# Antibody Fv variants against bis(5'-nucleosyl)-tetraphosphatase

The target was bis(5'-nucleosyl)-tetraphosphatase [asymmetrical].

Target sequence: MSYDEVSAGAVVFYEGDGVEYLLLLYPAGHWDFPKGNVEPGESPEEAALREIKEETGIEAELIPGFREEVEYWYVKAGRRVRKKVIYFLARAPTKEVKLSWEHKGYAWLPYGQALARATYQTTKQVLAKAHKKLAELQRR

Starting Fv, numbered sequentially along each chain: VH: QVQLVQSGAEVKKPGSSVKVSCKASGYTFTTYSISWVRQAPGQGLEWIGGIFPLYDKKNYNAKFQGRVTITVDKSTTTAYMELSSLRSEDTAVYFCARLRMLRLVSYFDVWGQGTTVTVSS VL: DIQMTQSPSSLSASVGDRVTITCKASQSIDEDLAWYQQKPGKAPKFLIYAASYLYSGVPDRFSGSGSGTDFTLTISSLQPEDFATYFCQQNRDEPRTFGQGTKLEIK

Predicted starting complex, target first:
Amino acid sequence: MSYDEVSAGAVVFYEGDGVEYLLLLYPAGHWDFPKGNVEPGESPEEAALREIKEETGIEAELIPGFREEVEYWYVKAGRRVRKKVIYFLARAPTKEVKLSWEHKGYAWLPYGQALARATYQTTKQVLAKAHKKLAELQRR
Amino acid sequence: QVQLVQSGAEVKKPGSSVKVSCKASGYTFTTYSISWVRQAPGQGLEWIGGIFPLYDKKNYNAKFQGRVTITVDKSTTTAYMELSSLRSEDTAVYFCARLRMLRLVSYFDVWGQGTTVTVSS
Amino acid sequence: DIQMTQSPSSLSASVGDRVTITCKASQSIDEDLAWYQQKPGKAPKFLIYAASYLYSGVPDRFSGSGSGTDFTLTISSLQPEDFATYFCQQNRDEPRTFGQGTKLEIK
Repeated sequence: MSYDEVSAGAVVFYEGDGVEYLLLLYPAGHWDFPKGNVEPGESPEEAALREIKEETGIEAELIPGFREEVEYWYVKAGRRVRKKVIYFLARAPTKEVKLSWEHKGYAWLPYGQALARATYQTTKQVLAKAHKKLAELQRR
Repeated sequence: QVQLVQSGAEVKKPGSSVKVSCKASGYTFTTYSISWVRQAPGQGLEWIGGIFPLYDKKNYNAKFQGRVTITVDKSTTTAYMELSSLRSEDTAVYFCARLRMLRLVSYFDVWGQGTTVTVSS
Repeated sequence: DIQMTQSPSSLSASVGDRVTITCKASQSIDEDLAWYQQKPGKAPKFLIYAASYLYSGVPDRFSGSGSGTDFTLTISSLQPEDFATYFCQQNRDEPRTFGQGTKLEIK
């Protein structure tokens, strides 16, 4: 099975009083995680971190042991495109966002609000898995 | 499978510099921090500093600030530590170690074999 | 800097003994503590993270406990391969600091 596009991104979270998740408002009007195409010679992990920094200015760190793949079709210039997105889990050291000009907005939200704000069901499913993983990691 | 292989032993005179290499394999080099830790004979372990290769982001123990330079070569997946103005007190085994985040805190999970640096007249 | 103090500095024990090594931090580090084993001429080996979690492949005779400033490493039934020096290390603040070590010797 081959894909026309492979992207990587991450559920980005910040640990303050509680956990908050980062969502970006894309030009098409939907709320989703930071992500972008994996470039030649680049691992999906490297692509995810590069895209987070390019889109938000955040130098995040990956949480090992979280990898969720989403596959779908969409239409681009009259052609069907088979796409895979590989999502990691990444810790942000700061909530300060320097948003790229291509995105229309961002939000840091606790789980329930992030779940409601995310546009696509697949985004909500990845967020739920990430939230469960973090709950397992935070038990002191 | 994850390995850190260090350069060989060095004998140096006081006032000179030493540069130790640490070749990484078996993982995505750029997305894990590497630190340097030393152990003087019969002594405990002392953290020198580290680097996150993807961002070229460095951090140093203030004790070594000004005498140590930590670098990476992404194309060869190799980290380097250079210590200048050597003294006899710098005689130690120098280790590189990879940091891995476990329960949201980073720990040294894989270590190089160590490089003995001897500083004597 | 956070100082890590281990006790005892050394101890002698026999195969089958239960041994306990302690580590004290100069200020609270919550549970951000690791334990390492080091044999002569070798690099440290990672044993325990987050004070009490066994790293993969570490025998379950090793256990850790503690929070805040006081921590223990316990070996429930000492084996011949366990004679080594043990270090604690705090992972809360930079610079990352280690205890001075506890040498466990065969009696």

All structures and changes in binding were computed, and none was confirmed by measurement.

## CDR-H1 and CDR-H2

The first candidate was H:T30A + H:Y55T (H: and L: mark the binder's heavy and light chains; target residues have no prefix). H:Thr30 had hydrogen-bonded to Glu46, and H:Tyr55 had rested against Lys53 and Glu59. In this variant, the predicted bond with the target was far weaker than in the starting design, which remained the incumbent. No reliable pose emerged. Losing the hydrogen bond, the aromatic ring or both could have been responsible.

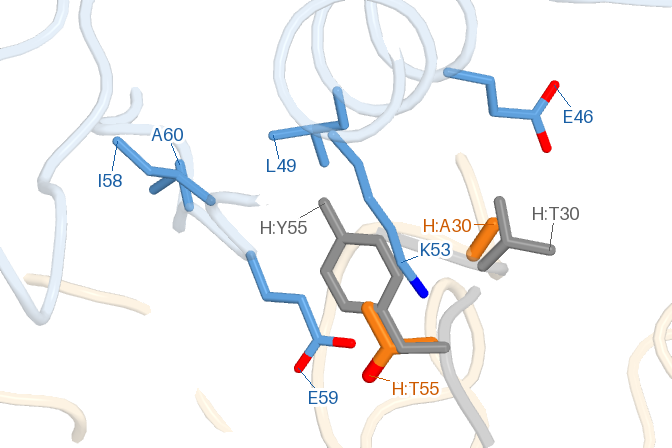
H:T30A + H:Y55T overlaid on the earlier pose near Glu46, Lys53 and Glu59, with old side chains gray, new ones orange and target residues blue. Here and below, any dashes link polar atoms that lie close in one sampled model; only those that persist from model to model count as bonds in the text.

H:T31V replaced a threonine that lay against Glu45, Glu46 and Leu49 on a target helix. The calculation suggested better binding, and this candidate became the incumbent. Valine kept the same neighbours, although H:Arg103 lost a hydrogen bond to the Glu136 backbone. Exchanging a hydroxyl for a methyl probably suited Leu49 and the nonpolar stems of the glutamates.

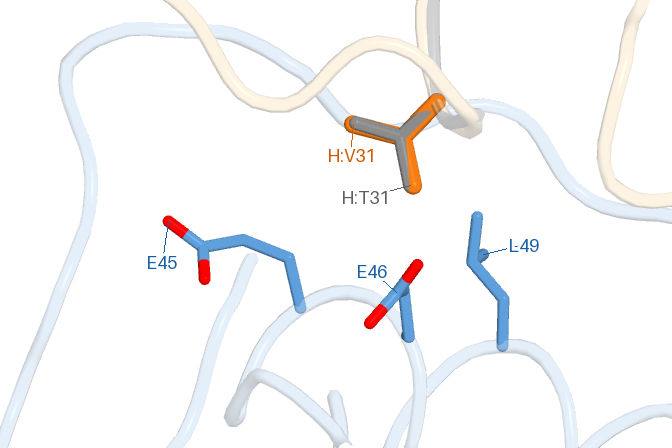
H:T31V beside Glu45, Glu46 and Leu49.

## CDR-H3 and the interface rim

H:M101R + H:L104G altered CDR-H3, where H:Met101 had touched Glu61, Ile63 and Arg91. H:Leu104 had met Leu137 and Gln138, with its backbone hydrogen-bonded to Arg91. The variant was predicted to bind far worse and could not be placed with confidence. A positive charge near Arg91 may have been unfavorable, while glycine removed a hydrophobic side chain and probably loosened the loop.

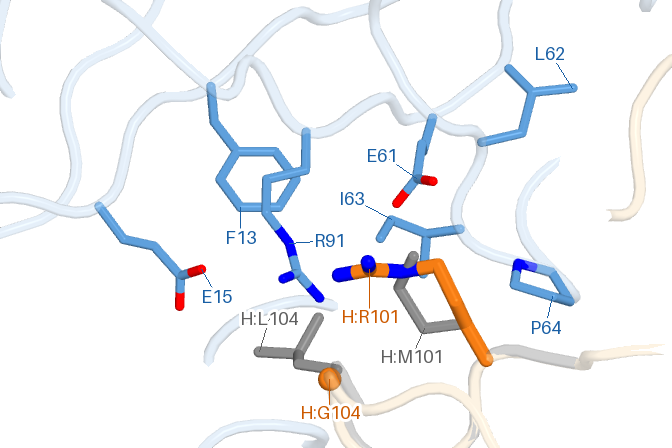
H:M101R + H:L104G overlaid on the earlier pose near Phe13, Glu61, Ile63 and Arg91.

H:L104Y + H:V105Y changed the same leucine and its neighbour H:Val105, which had only grazed Arg91. The pair was expected to render the binder far less potent than the incumbent. Its position on the target was uncertain, so crowding by the two rings remained a guess.

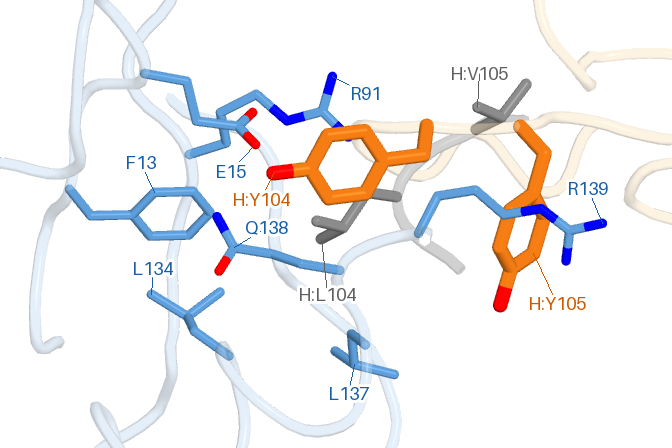
H:L104Y + H:V105Y overlaid on the earlier pose near Phe13, Arg91 and Leu137.

H:T30V + L:E31D removed the hydroxyl that bonded to Glu46 and shortened L:Glu31, which had no persistent contact in the incumbent. Entry note: this variant was modelled to bind about as tightly as the incumbent, and was not carried forward. H:Val30 still touched Glu46 without the hydrogen bond, while H:Thr28 lost its contact there. The bond therefore seemed dispensable when a similarly shaped side chain stood in.

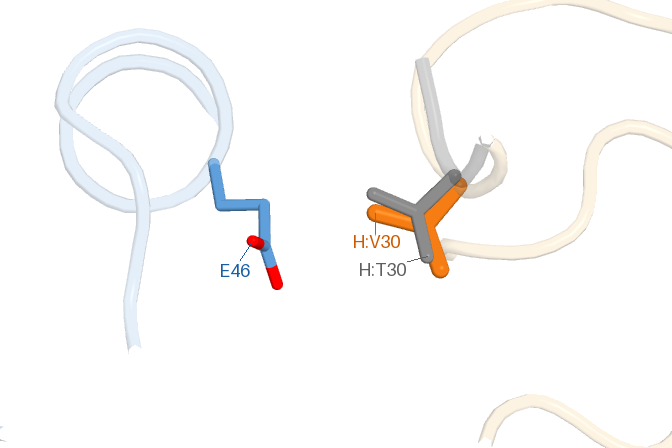
H:T30V beside Glu46.

H:M101K + H:L104V replaced the methionine beside Glu61, Ile63 and Arg91 and the leucine beside Leu137 and Gln138. The computed association was far weaker than the incumbent's. The binder took a different pose, with H:Lys101 against Gln121 and H:Val104 against Trp73. Added charge, a shorter hydrophobic side chain or both may have spoiled the original fit.

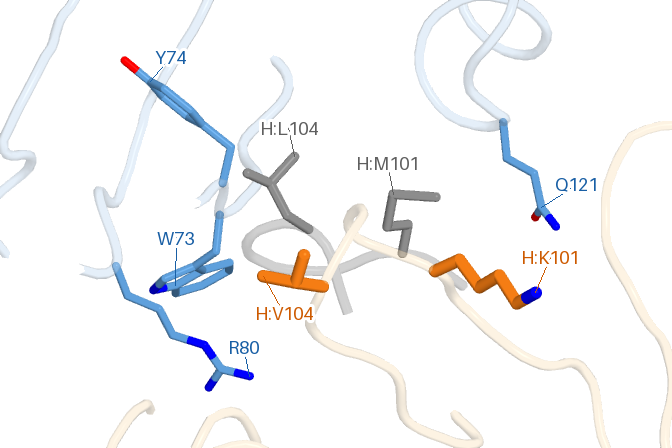
H:M101K + H:L104V near Trp73 and Gln121, with the earlier binder overlaid on the variant's pose.

H:L104Y alone placed a ring where leucine had touched Leu137 and Gln138. Evaluation suggested far poorer predicted binding. The pose shifted, H:Tyr104 only brushed Leu49, and H:Tyr55 lost a hydrogen bond to the Ala60 backbone. Tyrosine was probably too bulky for the leucine's site, which could also account for the result of H:L104Y + H:V105Y.

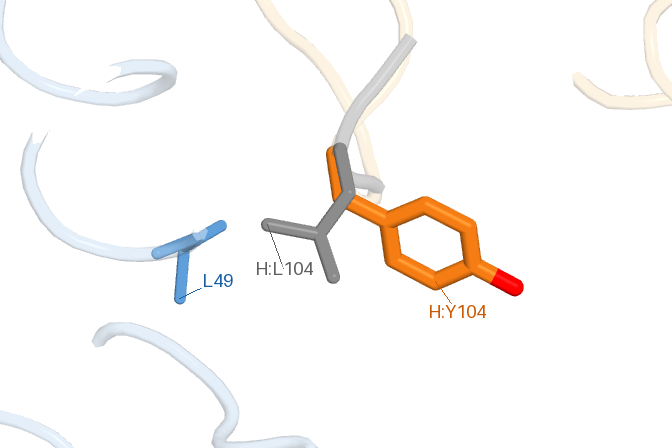
H:L104Y near Leu49, with the earlier binder overlaid on the variant's pose.

## The surface from Glu45 to Pro64

H:F52W + H:L54T changed two CDR-H2 residues that had both leaned on Leu49. The variant bound far worse in the prediction. H:Trp52 lay against Ala60 and Glu61 instead, H:Thr54 stayed on Leu49, and H:Leu104 gained contact with Leu134. Poorer hydrophobic cover for Leu49 was a plausible cause, though neither replacement could be singled out.

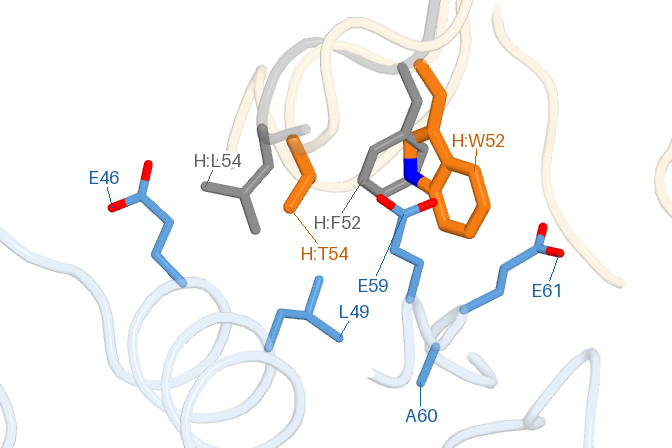
H:F52W + H:L54T beside Leu49, Ala60 and Glu61.

H:T28I + H:M101W enlarged a CDR-H1 threonine that touched Glu46 and the CDR-H3 methionine on Glu61, Ile63 and Arg91. Together they were predicted to make the binder more potent, and the candidate became the incumbent, retaining H:T31V. H:Ile28 reached Glu45 as well as Glu46. H:Trp101 kept the methionine's partners and added a hydrogen bond to Glu61.

Elsewhere, H:Phe52 settled against Glu61, H:Tyr55 against Ala60 and H:Arg103 against Leu137, while the H:Leu104 backbone lost its bond to Arg91. Broader packing likely explained the gain, but the credit could not be divided between the replacements.

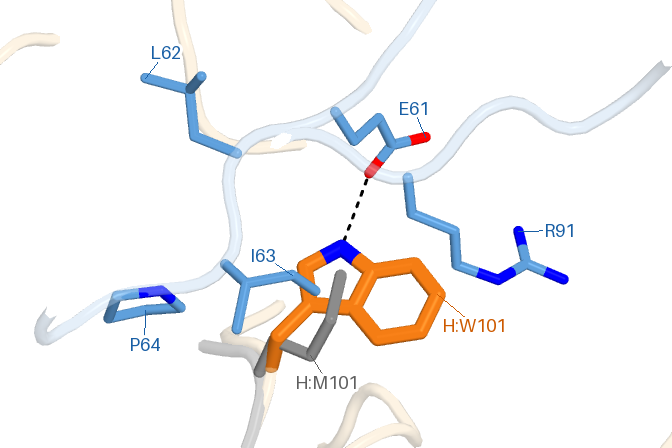
H:M101W beside Glu61, Ile63 and Arg91.

H:R100N shortened a CDR-H3 arginine that rested on Pro64. Entry note: predicted binding was about as tight as that of the incumbent, which was kept. Asparagine scarcely reached Pro64, suggesting that neither this contact nor the charge contributed much.

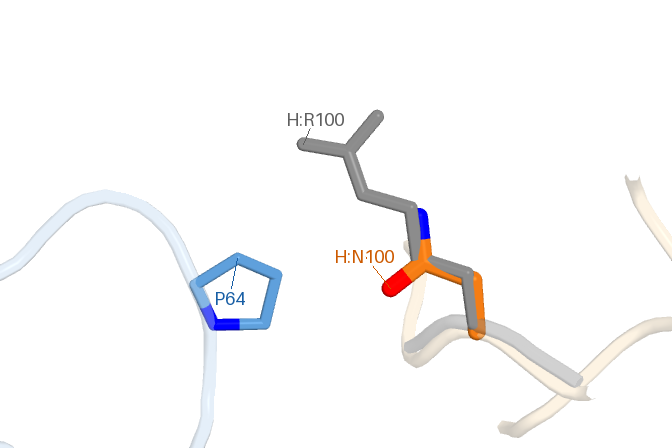
H:R100N beside Pro64.

H:T30L + H:W101Y replaced the residues that hydrogen-bonded to Glu46 and Glu61, respectively. The modelled hold on the target was far weaker than the incumbent's. The pose shifted, neither new side chain found a lasting contact, and H:Tyr55 lost both its packing and its hydrogen bond at Ala60. Leucine may have fitted poorly where the smaller valine had been tolerated, though the tyrosine could also have contributed.

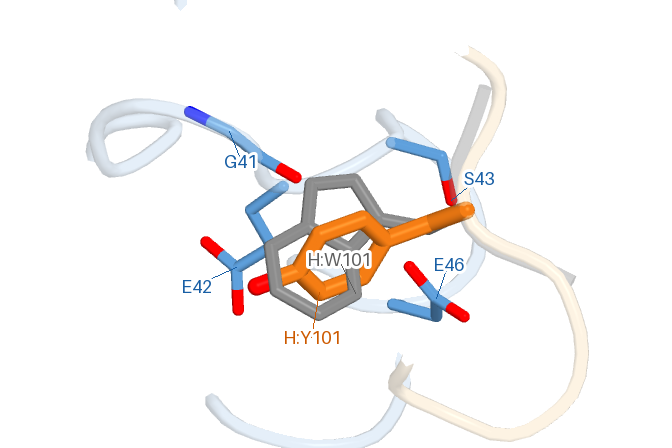
H:W101Y near Gly41, Glu42, Ser43 and Glu46, with the earlier binder overlaid on the variant's pose.

## CDR-H3 and the target's C-terminal end

H:L104I substituted an isomer for the leucine, which by then sat among Phe13, Leu134, Leu137 and Gln138. The calculation pointed to poorer binding. Isoleucine touched Glu15 instead. H:Arg103 formed a salt bridge with Glu15 and moved its hydrogen bond from the backbone of Leu137 to that of Leu134, while H:Val31 gained Leu62. These additions apparently did not make up for leucine's fit, implying that shape mattered here as well as hydrophobicity.

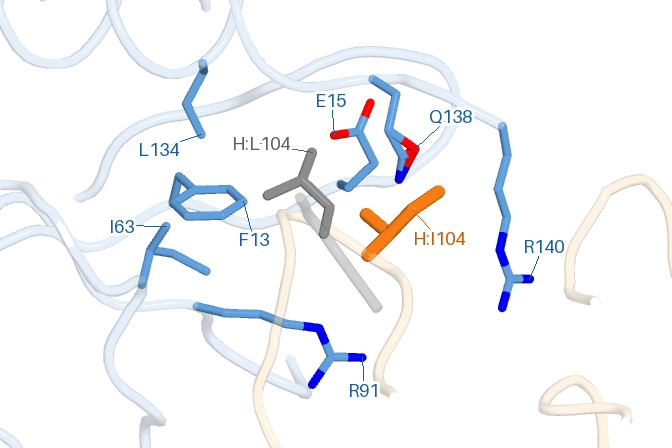
H:L104I with Phe13, Glu15, Leu134 and Gln138.

H:W101Y + H:R103M replaced the tryptophan bonded to Glu61 and the arginine that lay against Leu137 and bonded to its backbone. The variant was predicted to bind worse. H:Tyr101 touched Glu61, Ile63, Pro64 and Arg91, and H:Met103 touched Arg140, but neither made a hydrogen bond. Those losses may have mattered, especially as methionine's side chain cannot donate to a backbone carbonyl, but the two effects were not separated.

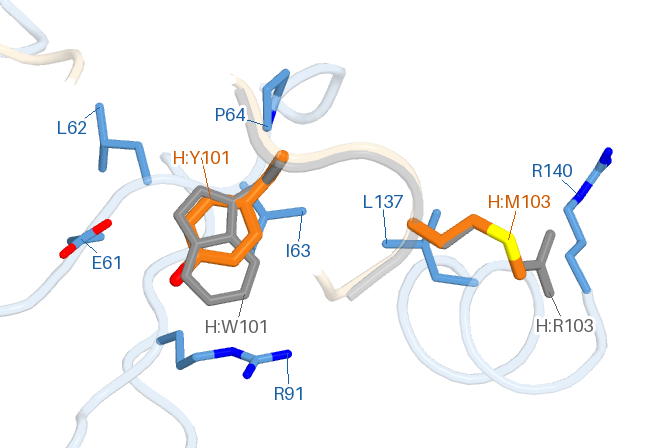
H:W101Y + H:R103M with Glu61, Arg91, Leu137 and Arg140.

## The Leu49 helix and the Glu61 loop

H:F52D put a carboxylate where phenylalanine had covered Leu49 and Glu61. The replacement was expected to leave the binder far less potent than the incumbent. No dependable pose was obtained. Loss of the ring was a likely cause, perhaps compounded by repulsion from Glu61.

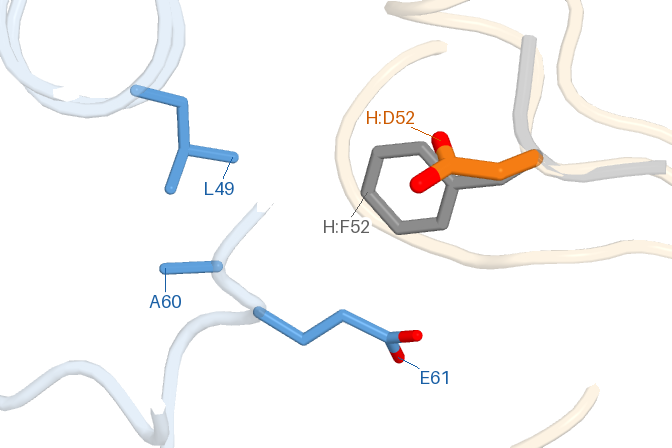
H:F52D overlaid on the earlier pose near Leu49, Ala60 and Glu61.

H:F52N put a neutral amide at the same contact with Leu49 and Glu61. Entry note: the variant was computed to bind far less tightly than the incumbent. H:Asn52 only skimmed Glu61, H:Val31 lost Glu46 and Leu49, and H:Tyr55 lost its packing against Ala60. Charge alone therefore seemed unlikely to explain the aspartate result, and the phenyl ring probably supported the neighbouring contacts too.

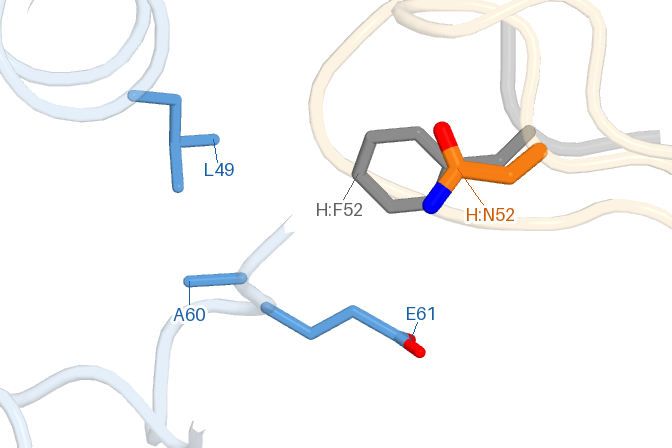
H:F52N with Leu49, Ala60 and Glu61.

H:I28M + L:D32E changed the isoleucine on Glu45 and Glu46 and a CDR-L1 aspartate with no stable target contact. Modelling suggested poorer binding. H:Met28 lay against Ser43 and Glu45, and L:Glu32 remained unengaged. H:Val31 lost Glu46, although H:Leu54 gained it and H:Tyr55 gained Leu49. The branched isoleucine may have seated CDR-H1 better than flexible methionine, but a light-chain effect was not excluded.

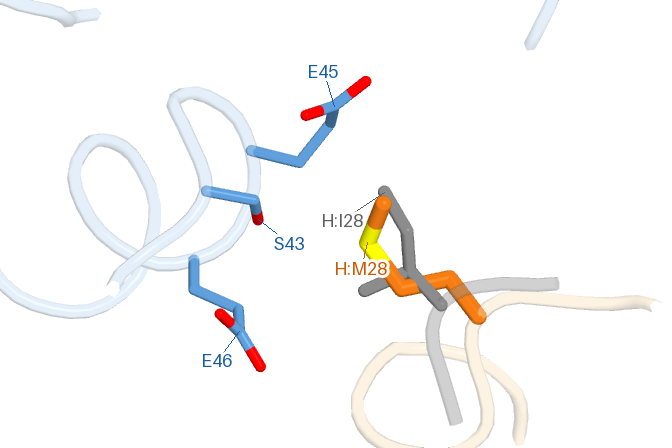
H:I28M with Ser43, Glu45 and Glu46.

H:W101P + L:E31D replaced the tryptophan on Glu61, Ile63 and Arg91, along with the unengaged L:Glu31. The variant was predicted to bind about as well, and the incumbent stayed. H:Pro101 touched Glu61, Ile63 and Pro64, and H:Ser106 took over hydrogen bonding to Glu61. H:Phe52 lost its packing with Glu61, as did H:Tyr55 with Ala60. The serine's bond and a stiffer loop may have compensated for the missing indole.

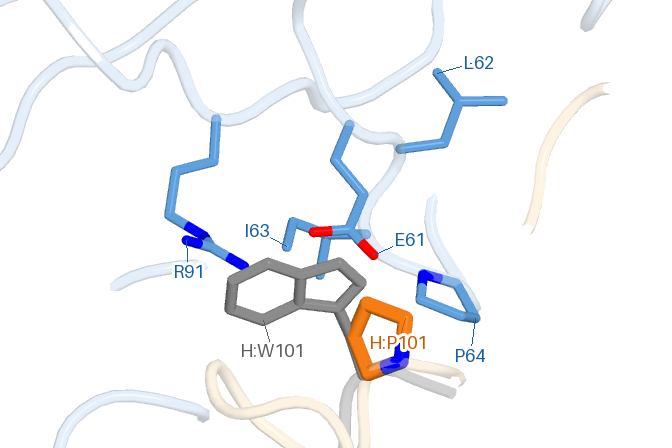
H:W101P with Glu61, Ile63, Pro64 and Arg91.

## The interface as a whole

The best design overall carried H:T28I + H:T31V + H:M101W. It was predicted to bind far better than the start, and its interface was modelled with confidence.

Best design: VH: QVQLVQSGAEVKKPGSSVKVSCKASGYIFTVYSISWVRQAPGQGLEWIGGIFPLYDKKNYNAKFQGRVTITVDKSTTTAYMELSSLRSEDTAVYFCARLRWLRLVSYFDVWGQGTTVTVSS VL: DIQMTQSPSSLSASVGDRVTITCKASQSIDEDLAWYQQKPGKAPKFLIYAASYLYSGVPDRFSGSGSGTDFTLTISSLQPEDFATYFCQQNRDEPRTFGQGTKLEIK

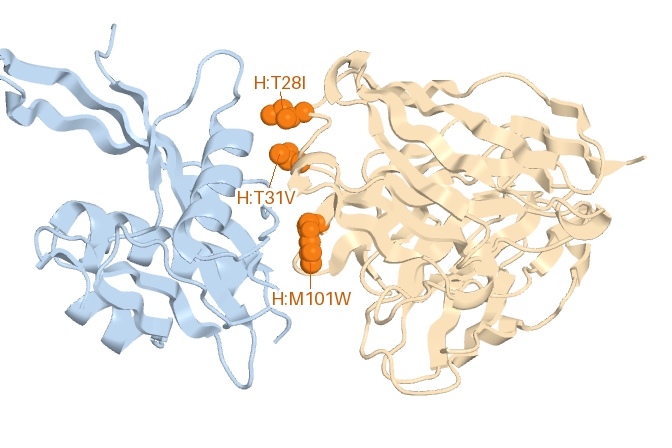
The whole complex, with the target pale blue, the binder pale orange and the side chains of H:T28I + H:T31V + H:M101W as orange spheres.

The predictions favored compact, branched side chains against the helix bearing Glu45, Glu46 and Leu49. H:Val31 helped on its own, H:Ile28 belonged to a favorable pair, and H:Thr30 could apparently give way to valine. In CDR-H2, they favored the hydrophobic ring of H:Phe52 across Leu49 and Glu61. The best design also kept H:Leu54 on Leu49, H:Tyr55 bonded to the Ala60 backbone and H:Lys57 in a salt bridge with Glu59, though none of these was varied alone.

In CDR-H3, the predictions favored an uncharged residue against Glu61 and Ile63 together with a hydrogen bond to Glu61, supplied by H:Trp101 or by H:Pro101 with H:Ser106. They preferred H:Leu104 among Phe13, Leu134 and Leu137, with H:Arg103 donating to the nearby target backbone. H:Arg100 and L:Glu31 appeared permissive.

The clearest things to avoid were small polar replacements for H:Phe52 and bulkier or differently branched ones for H:Leu104. A positive charge in place of H:Met101 also looked unfavorable, but was only seen alongside the loss of that leucine.